User: What surface does this antibody Fv cover on its target, a UspA domain-containing protein from Pseudomonadota?

Target sequence: MSKLILVPVDGSEHSQKAIEFAADWAKTHDGKLHLLHVPEPMTGDEVLVMGGASLTLHATREELEEAGNAILAAAVDVAKSTGQEHVETSLVIGDPAHKIVAKADELNADMIVLGTRGLGEWKSLMLGSVSHKVMQLAHCSCVTVR

Starting Fv: VH: DVQLQESGPSLVKPSQTLSLTCSVTGDLVKNNIWSWIRKFPGNRLEYMGYVYFWGSAEYNPSLKSRISITRDTSKNQYYLDLNSVTTEDTATYYCANFFLSYWGQGTLVTVSA VL: DIVLTQSPATLSVTPGNSVSLSCRASQSIGTHLHWYQQKSHESPRLLIKAASILISGIPSRFSGSGSGTDFTLSINSVETEDFGMYFCQQSKQQPKTFGGGTKLEIK

Folding the sequences together gives this model.
């Protein structure tokens, strides 16, 4: 019975390290990866990390999907470059911590592998608020990768 | 304000490599996804590809054996290399952001012996 | 690749009249359809994103509609500055693709 590892990704260096760790773990345990991106909708204020700030006052659902799919494509490339062949992806718009836990429950994930910080992080202040909340809410093992 | 400016040769000989630079001001190359597009004579637009902010790139399959898109975050620039050009690669080349909402001015590149 | 077919190829209009430009996709693209204007010697200018969302700074005489495979750009009371090329572009699937364009010219 293969292990299923859920890896939330946001395109940051920390999420890249999380993918690499999870890919190595899955390879050792004949496991599978599920890479999840959860873009958070903006409340009328714009900033897509990848879309430039000055033209978009707020991100549309289409923009979140397009940017999220690019992030997932890059994440798949990282997973495959570390030798993992069994990679699936999901894009889910919403609150990251709740959607990550919901996806882990839906898939009966054996483990959630998290980066310690996300894209667009503030230096010393935003130490993995999503990761912290996922660890509080998850029903399976969580691993944080620095 | 984000501004994009293409630079490079206006004339390239067949079989050579076409190399262009996009200089970005008002944003950081390392934090975004950046594209190359070209417009052929006759007004046909072709999306060439983009570079991720992890430095990897995705290419139009029609070009994938000949194209390389790279970046230099220390210079805040990204680049297009198109190998083995023919006269069919004559076009105006544009740099743009991922959503194609910001475009450079464009640079005409002619491929001619 | 998703093919976008624009019609008509050329549209001659007297200023003050209204026009509609068509873009059809070879498969459903939802609302991942964008409209651009390109005047002579200029770069493309984004007018409409996501089929119907007017870009800030674009005159309200421009509007977009449609979803799935059939899309329309409408210009109410065309002005002399509106002539040029109009392109649709899809972002549903890589590679992004453009339509062949509609030339709007003064009659």
């Amino acid at each position: 019975m293969s292990k299923l590892i859920l890896v939330p990704v946001d395109g940051s260096e920390h999420s890249q390290k999380a993918i690499e760790f999870a890919a190595d773990w899955a390879k050792t345990h004949d496991g599978k990866l599920h890479l999840l991106h959860v873009p958070e909708p903006m409340t009328g204020d714009e900033v897509l990390v990848m879309g430039g700030a000055s033209l978009t006052l707020h991100a549309t659902r289409e923009e979140l999907e397009e940017a999220g799919n690019a992030i997932l494509a890059a994440a798949v490339d990282v997973a495959k470059s570390t030798g993992q062949e069994h990679v699936e992806t999901s894009l889910v718009i919403g609150d990251p911590a709740h959607k990550i836990v919901a996806k882990a429950d839906e898939l009966n994930a054996d483990m959630i592998v998290l980066g310690t910080r996300g894209l667009g992080e503030w230096k010393s202040l935003m130490l993995g608020s999503v990761s912290h909340k996922v660890m509080q809410l998850a029903h399976c093992s969580c691993v944080t990768v620095r | 304000d984000v501004q994009l400016q293409e630079s490079g040769p206006s004339l390239v000989k067949p079989s050579q490599t076409l190399s262009l630079t996009c200089s970005v001001t008002g944003d950081l190359v390392k934090n975004n996804i950046w594209s190359w597009i070209r417009k052929f004579p006759g007004n046909r637009l072709e999306y060439m590809g983009y570079v991720y902010f992890w430095g990897s790139a995705e290419y139009n399959p029609s070009l994938k054996s000949r194209i390389s898109i790279t970046r230099d975050t220390s210079k805040n620039q990204y680049y297009l290399d198109l190998n083995s050009v023919t006269t069919e690669d004559t076009a105006t080349y544009y740099c743009a952001n991922f959503f194609l909402s910001y475009w450079g001015q464009g640079t005409l590149v002619t491929v001619s012996a | 690749d998703i093919v976008l077919t624009q019609s008509p190829a050329t549209l001659s209009v007297t200023p003050g009249n209204s026009v509609s430009l068509s873009c059809r996709a070879s498969q459903s693209i939802g609302t991942h359809l964008h409209w651009y204007q390109q005047k002579s010697h200029e770069s493309p200018r984004l007018l409409i994103k996501a089929a119907s969302i007017l870009i800030s700074g674009i005159p309200s005489r421009f509007s977009g509609s449609g979803s799935g495979t059939d899309f329309t750009l409408s210009i109410n009371s065309v002005e002399t500055e509106d002539f040029g090329m109009y392109f649709c572009q899809q972002s549903k699937q890589q590679p992004k693709t453009f339509g062949g364009g509609t030339k709007l010219e003064i009659k």

Expert: It covers a mostly helical surface, running from the glutamates E62, E63, E65 and E66, past A70 and A74, to the loop at G11 and S12. Antibody residues carry H: or L: for the heavy or light chain, numbered sequentially along each; target residues have no prefix. All structures and outcomes here are computed, with effects judged at the predicted interface rather than measured.

User: What happens with H:Y52→G and H:F99→L?

Expert: H:Y52 in CDR-H2 rests on A74, and H:F99 in CDR-H3 on L48 and E63. The pair is expected to enhance affinity and becomes the incumbent, the best design so far. H:G52 makes no steady contact, while H:L99 meets E63 and E66. Removing the tyrosine may let its loop settle closer: H:F53 reaches I71, H:S56 reaches A74, and H:W54 gains a hydrogen bond to the S12 backbone. H:E58 also stops crowding the like-charged D77. Neither mutation can be credited alone.

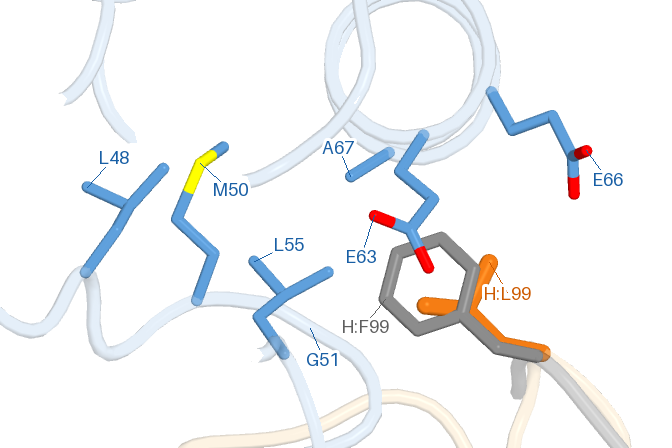
H:F99→L near L48, E63 and E66, with the old side chain gray, the new one orange and target residues blue. In every panel, a dashed line is a polar contact in that particular model; only those that persist from model to model count as bonds in the text.

User: And H:L99→E with L:K49→N?

Expert: H:L99 lies against E63 and E66, and the framework residue L:K49 forms a salt bridge with E63. This variant is expected to reduce affinity sharply, and no reliable binding arrangement emerges. Adding a negative charge beside the glutamates while removing a positive partner probably makes the surfaces repel.

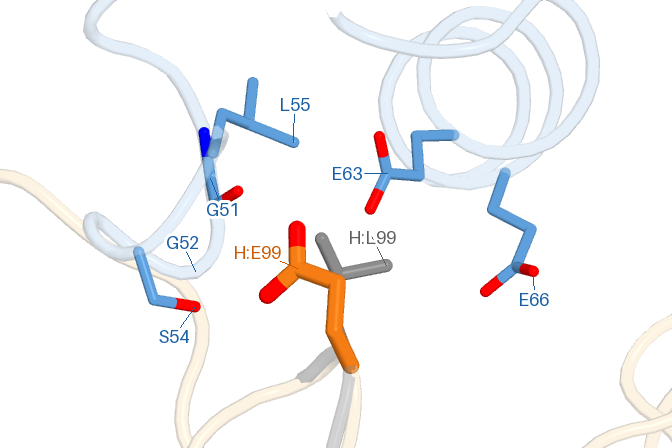
H:L99→E, overlaid on the earlier design's pose, near E63 and E66.

User: What about H:W54→I with H:L99→K?

Expert: H:W54 hydrogen-bonds to the backbone of G11 and S12 and nestles among them, Q16, I19, A74, A75 and V78. H:L99 touches E63 and E66. A large drop in affinity is expected. The antibody shifts, H:I54 keeps only Q16, H:K99 keeps E63, and L:S91 loses E66. Isoleucine has neither tryptophan's broad ring nor its hydrogen-bonding NH, which likely explains much of the loss.

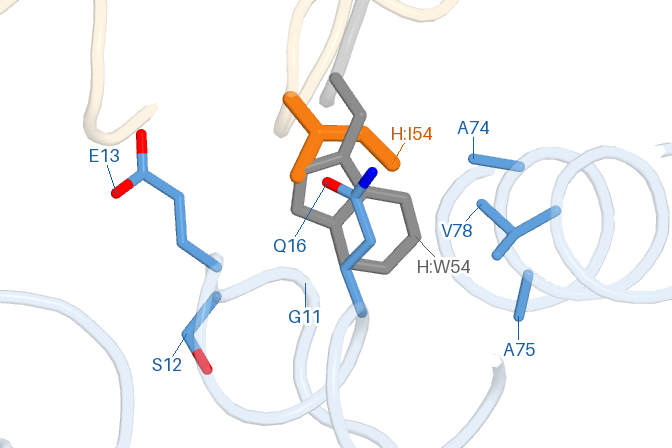
H:W54→I amid G11, S12, Q16, A74 and V78.

User: How do H:F98→K and L:S91→I fare?

Expert: H:F98 sits on E66 and A70, and L:S91 in CDR-L3 hydrogen-bonds to E66. Together the mutations are expected to reduce affinity greatly. The predicted placement is too uncertain to read contacts from. Lysine might complement E66, but it probably replaces the ring poorly over A70, and isoleucine cannot supply serine's hydrogen bond.

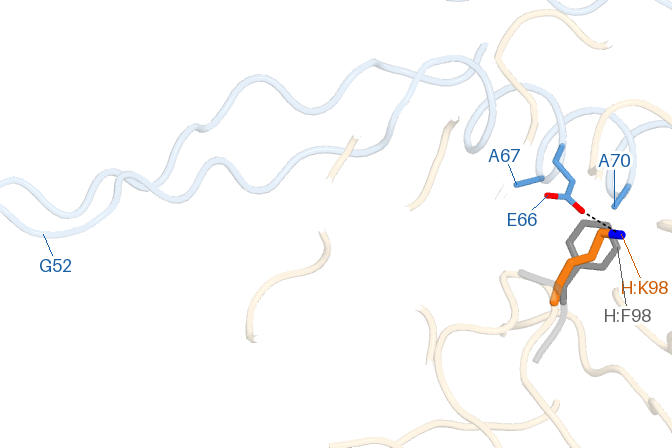
H:F98→K beside E66, A67 and A70.

User: Suppose we combine H:W54→Q and L:S91→K.

Expert: The tryptophan bridges the G11 loop and the helix around A74, while the serine bonds to E66. Expected affinity falls steeply, with no dependable model of the complex. Glutamine can donate hydrogen bonds but offers little nonpolar surface, so lost packing is a plausible cause. The lysine's share is unknown.

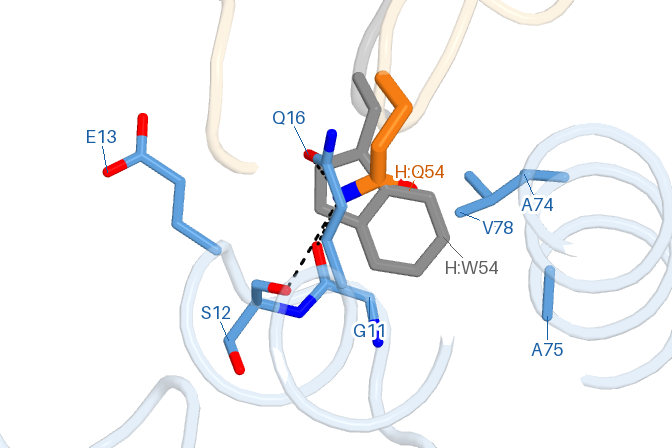
H:W54→Q near G11, S12, Q16 and A74.

User: What do H:N32→G and L:H32→R do?

Expert: H:N32 in CDR-H1 touches G51; L:H32 in CDR-L1 touches E62 and hydrogen-bonds to E65. These mutations are expected to enhance affinity, and both are carried forward. L:R32 keeps E62 and forms a salt bridge with E65, H:G32 only grazes G51, and H:F98 adds A67. The hydrogen bonds from L:T31 to E62 and L:S91 to E66 disappear. Arginine's reach and positive charge plausibly suit this acidic patch, though the glycine may contribute too.

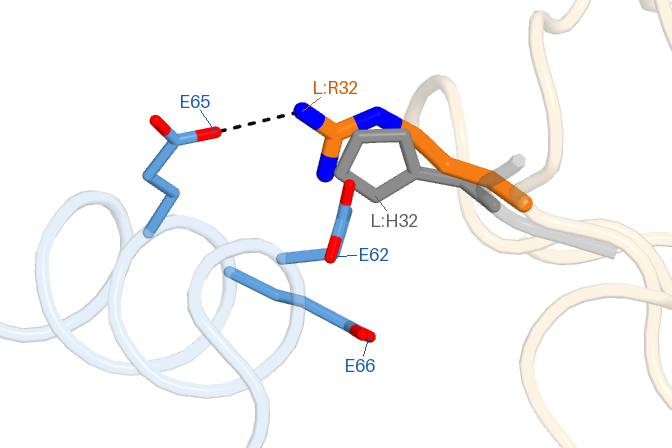
L:H32→R beside E62, E65 and E66.

User: What about H:V29→I alone?

Expert: H:V29 in CDR-H1 has no steady contact with the target. Affinity is expected to stay about the same, so the incumbent stands. Although the antibody shifts, isoleucine makes no lasting contact either, presumably lying too far away to help.

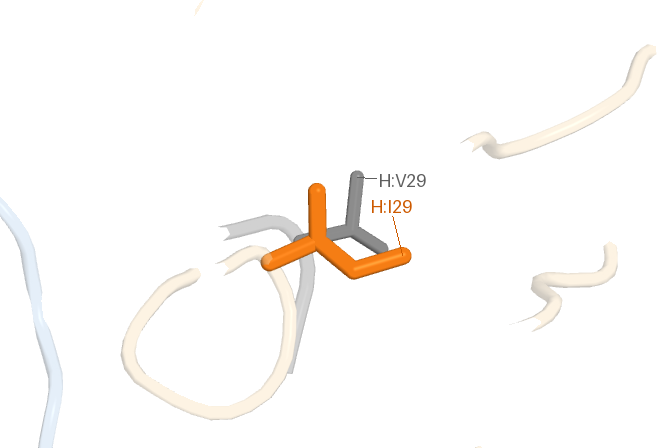
H:V29→I, with no target residue close enough to be drawn.

User: And H:W54→E together with H:F98→L?

Expert: H:W54 occupies its site between G11 and V78, and H:F98 now covers E66, A67 and A70. This variant is expected to reduce affinity severely. It yields no trustworthy arrangement on the target. Glutamate would bring charge to a largely nonpolar site, and leucine offers less flat surface than phenylalanine; either could be responsible.

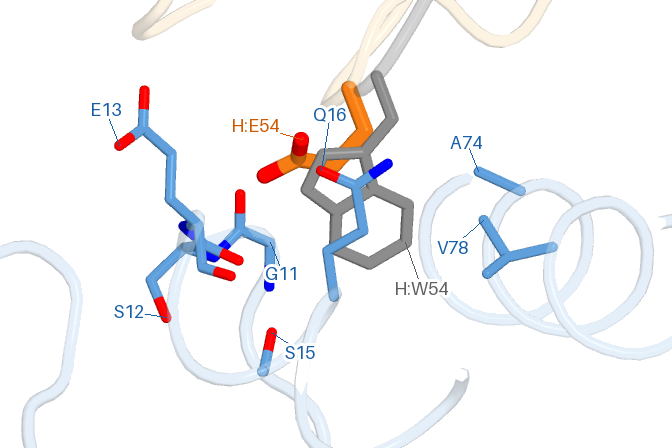
H:W54→E, overlaid on the earlier design's pose, near G11, S12, E13 and Q16.

User: How does H:Y50→H with L:K49→W compare?

Expert: H:Y50 in CDR-H2 leans on A70, and L:K49 pairs with E63. The expected result is much lower affinity. H:H50 has no steady contact, and L:W49 touches E63 without a salt bridge, although H:F53 picks up G51. Bulk seems a poor substitute for charge here, but the lost tyrosine contact could also matter.

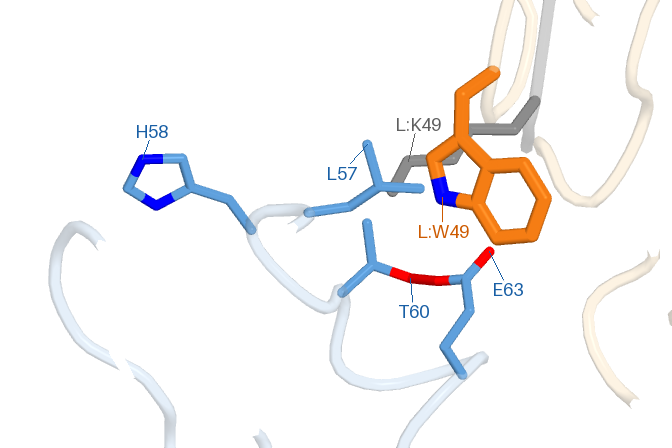
L:K49→W near H58, T60 and E63.

User: What does H:S101→K do?

Expert: H:S101 in CDR-H3 makes no lasting contact with the target. No real change in affinity is expected, and the serine stays. The lysine finds no partner, suggesting that positive charge needs to be within reach of an acidic residue to help.

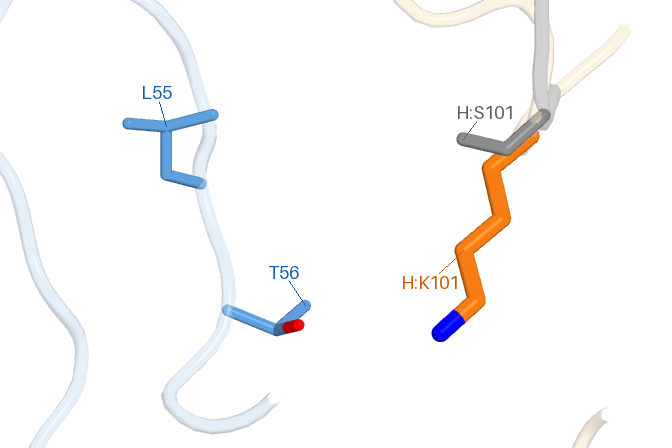
H:S101→K near L55 and T56.

User: What about H:S56→Y?

Expert: H:S56 in CDR-H2 touches A74 and hydrogen-bonds to D77. Tyrosine is expected to enhance affinity, making this variant the incumbent. The hydrogen bond goes, but H:Y56 lies across A73, A74 and D77. Small alanines leave room for a ring against the helix, and that wider packing probably outweighs the lost bond. This time the gain belongs to a single mutation.

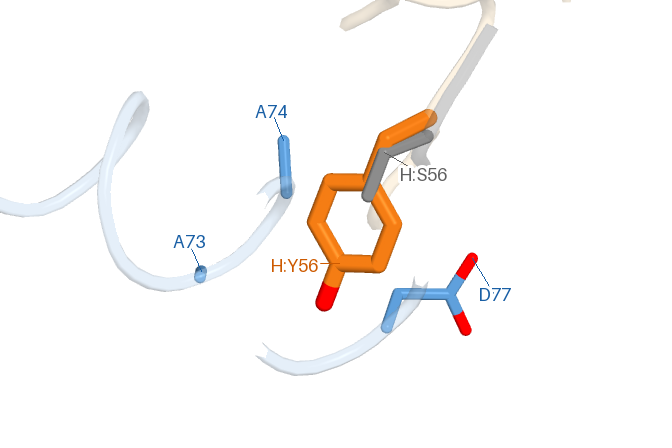
H:S56→Y beside A73, A74 and D77.

User: And H:N31→D with L:I55→L?

Expert: H:N31 in CDR-H1 just brushes L119 and E121, while L:I55 in CDR-L2 has no steady contact. The pair is expected to leave affinity roughly unchanged and is not kept. H:D31 grazes only L119, and L:L55 stays clear of the target. Both positions appear too peripheral for such modest changes to count.

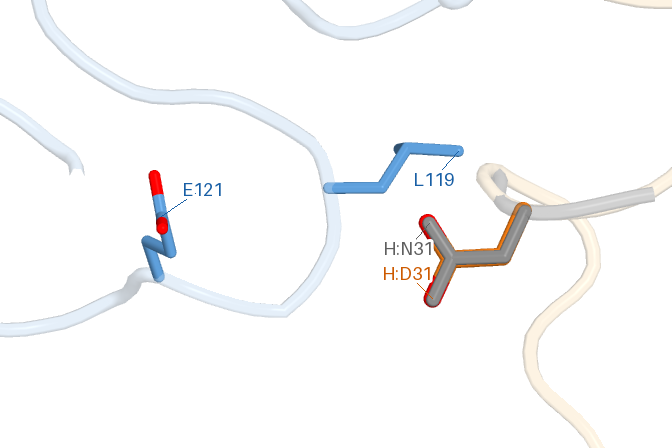
H:N31→D near L119 and E121.

User: What comes of H:L99→K with L:S91→Y?

Expert: H:L99 contacts E63 and E66, while L:S91 now only skims E66. Expected affinity is about level with the incumbent's, which remains in place. The antibody shifts: H:K99 hardly reaches E63, but L:Y91 rests on E66, L:A50 meets A59, and E62 gains a hydrogen bond from L:T31 and a salt bridge from L:R32. Gains and losses may cancel. Since H:K99 is tolerated here, its earlier pairing with H:W54→I more likely suffered from losing the tryptophan.

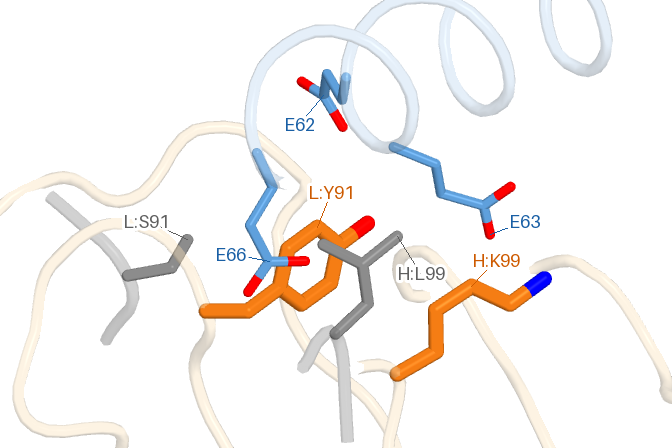
H:L99→K and L:S91→Y near E62, E63 and E66.

User: How about H:Y50→L and L:K49→S?

Expert: H:Y50 is by now only lightly touching A70, while L:K49 retains its salt bridge with E63. These mutations are expected to reduce affinity. H:L50 makes no steady contact, and L:S49 scarcely reaches E63. The missing salt bridge is the likelier cause, consistent with the asparagine and tryptophan variants at L:49, though each includes another mutation.

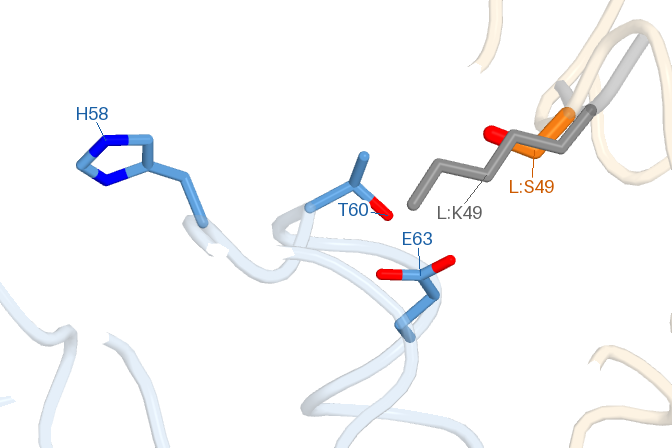
L:K49→S near H58, T60 and E63.

User: Which design comes out best overall?

Expert: The incumbent carrying H:N32→G, H:Y52→G, H:S56→Y, H:F99→L and L:H32→R. It is expected to enhance affinity greatly over the start, and its interface is predicted with confidence.

Final Fv: VH: DVQLQESGPSLVKPSQTLSLTCSVTGDLVKNGIWSWIRKFPGNRLEYMGYVGFWGYAEYNPSLKSRISITRDTSKNQYYLDLNSVTTEDTATYYCANFLLSYWGQGTLVTVSA VL: DIVLTQSPATLSVTPGNSVSLSCRASQSIGTRLHWYQQKSHESPRLLIKAASILISGIPSRFSGSGSGTDFTLSINSVETEDFGMYFCQQSKQQPKTFGGGTKLEIK

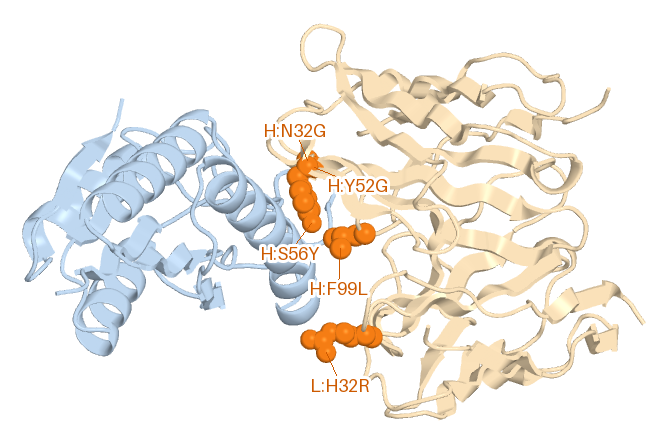
The whole final complex, with the target pale blue, the binder pale orange and side chains that differ from the start as orange spheres.

User: So what does this target want from a binder?

Expert: The predictions favor aromatic packing on the small, nonpolar residues and positive charge facing the glutamates. H:W54 fits between the G11 loop and A74, A75 and V78, hydrogen-bonding to the loop's backbone. Beside it, H:F53 covers G11, I71 and L119, and H:Y56 covers A73, A74 and D77, with a small glycine nearby at H:52. H:F98 lies over E66, A67 and A70, and H:L99 against E63 and E66. Salt bridges join L:R32 to E65, L:K49 to E63 and the unmutated L:K96 to E66.

They disfavor replacing H:W54 or H:F98 with smaller or charged side chains, removing the charge at L:49, and placing an acid at H:99, although all of that evidence comes from paired mutations. Changes at the fringe, such as H:29 or H:101, offer little predicted gain.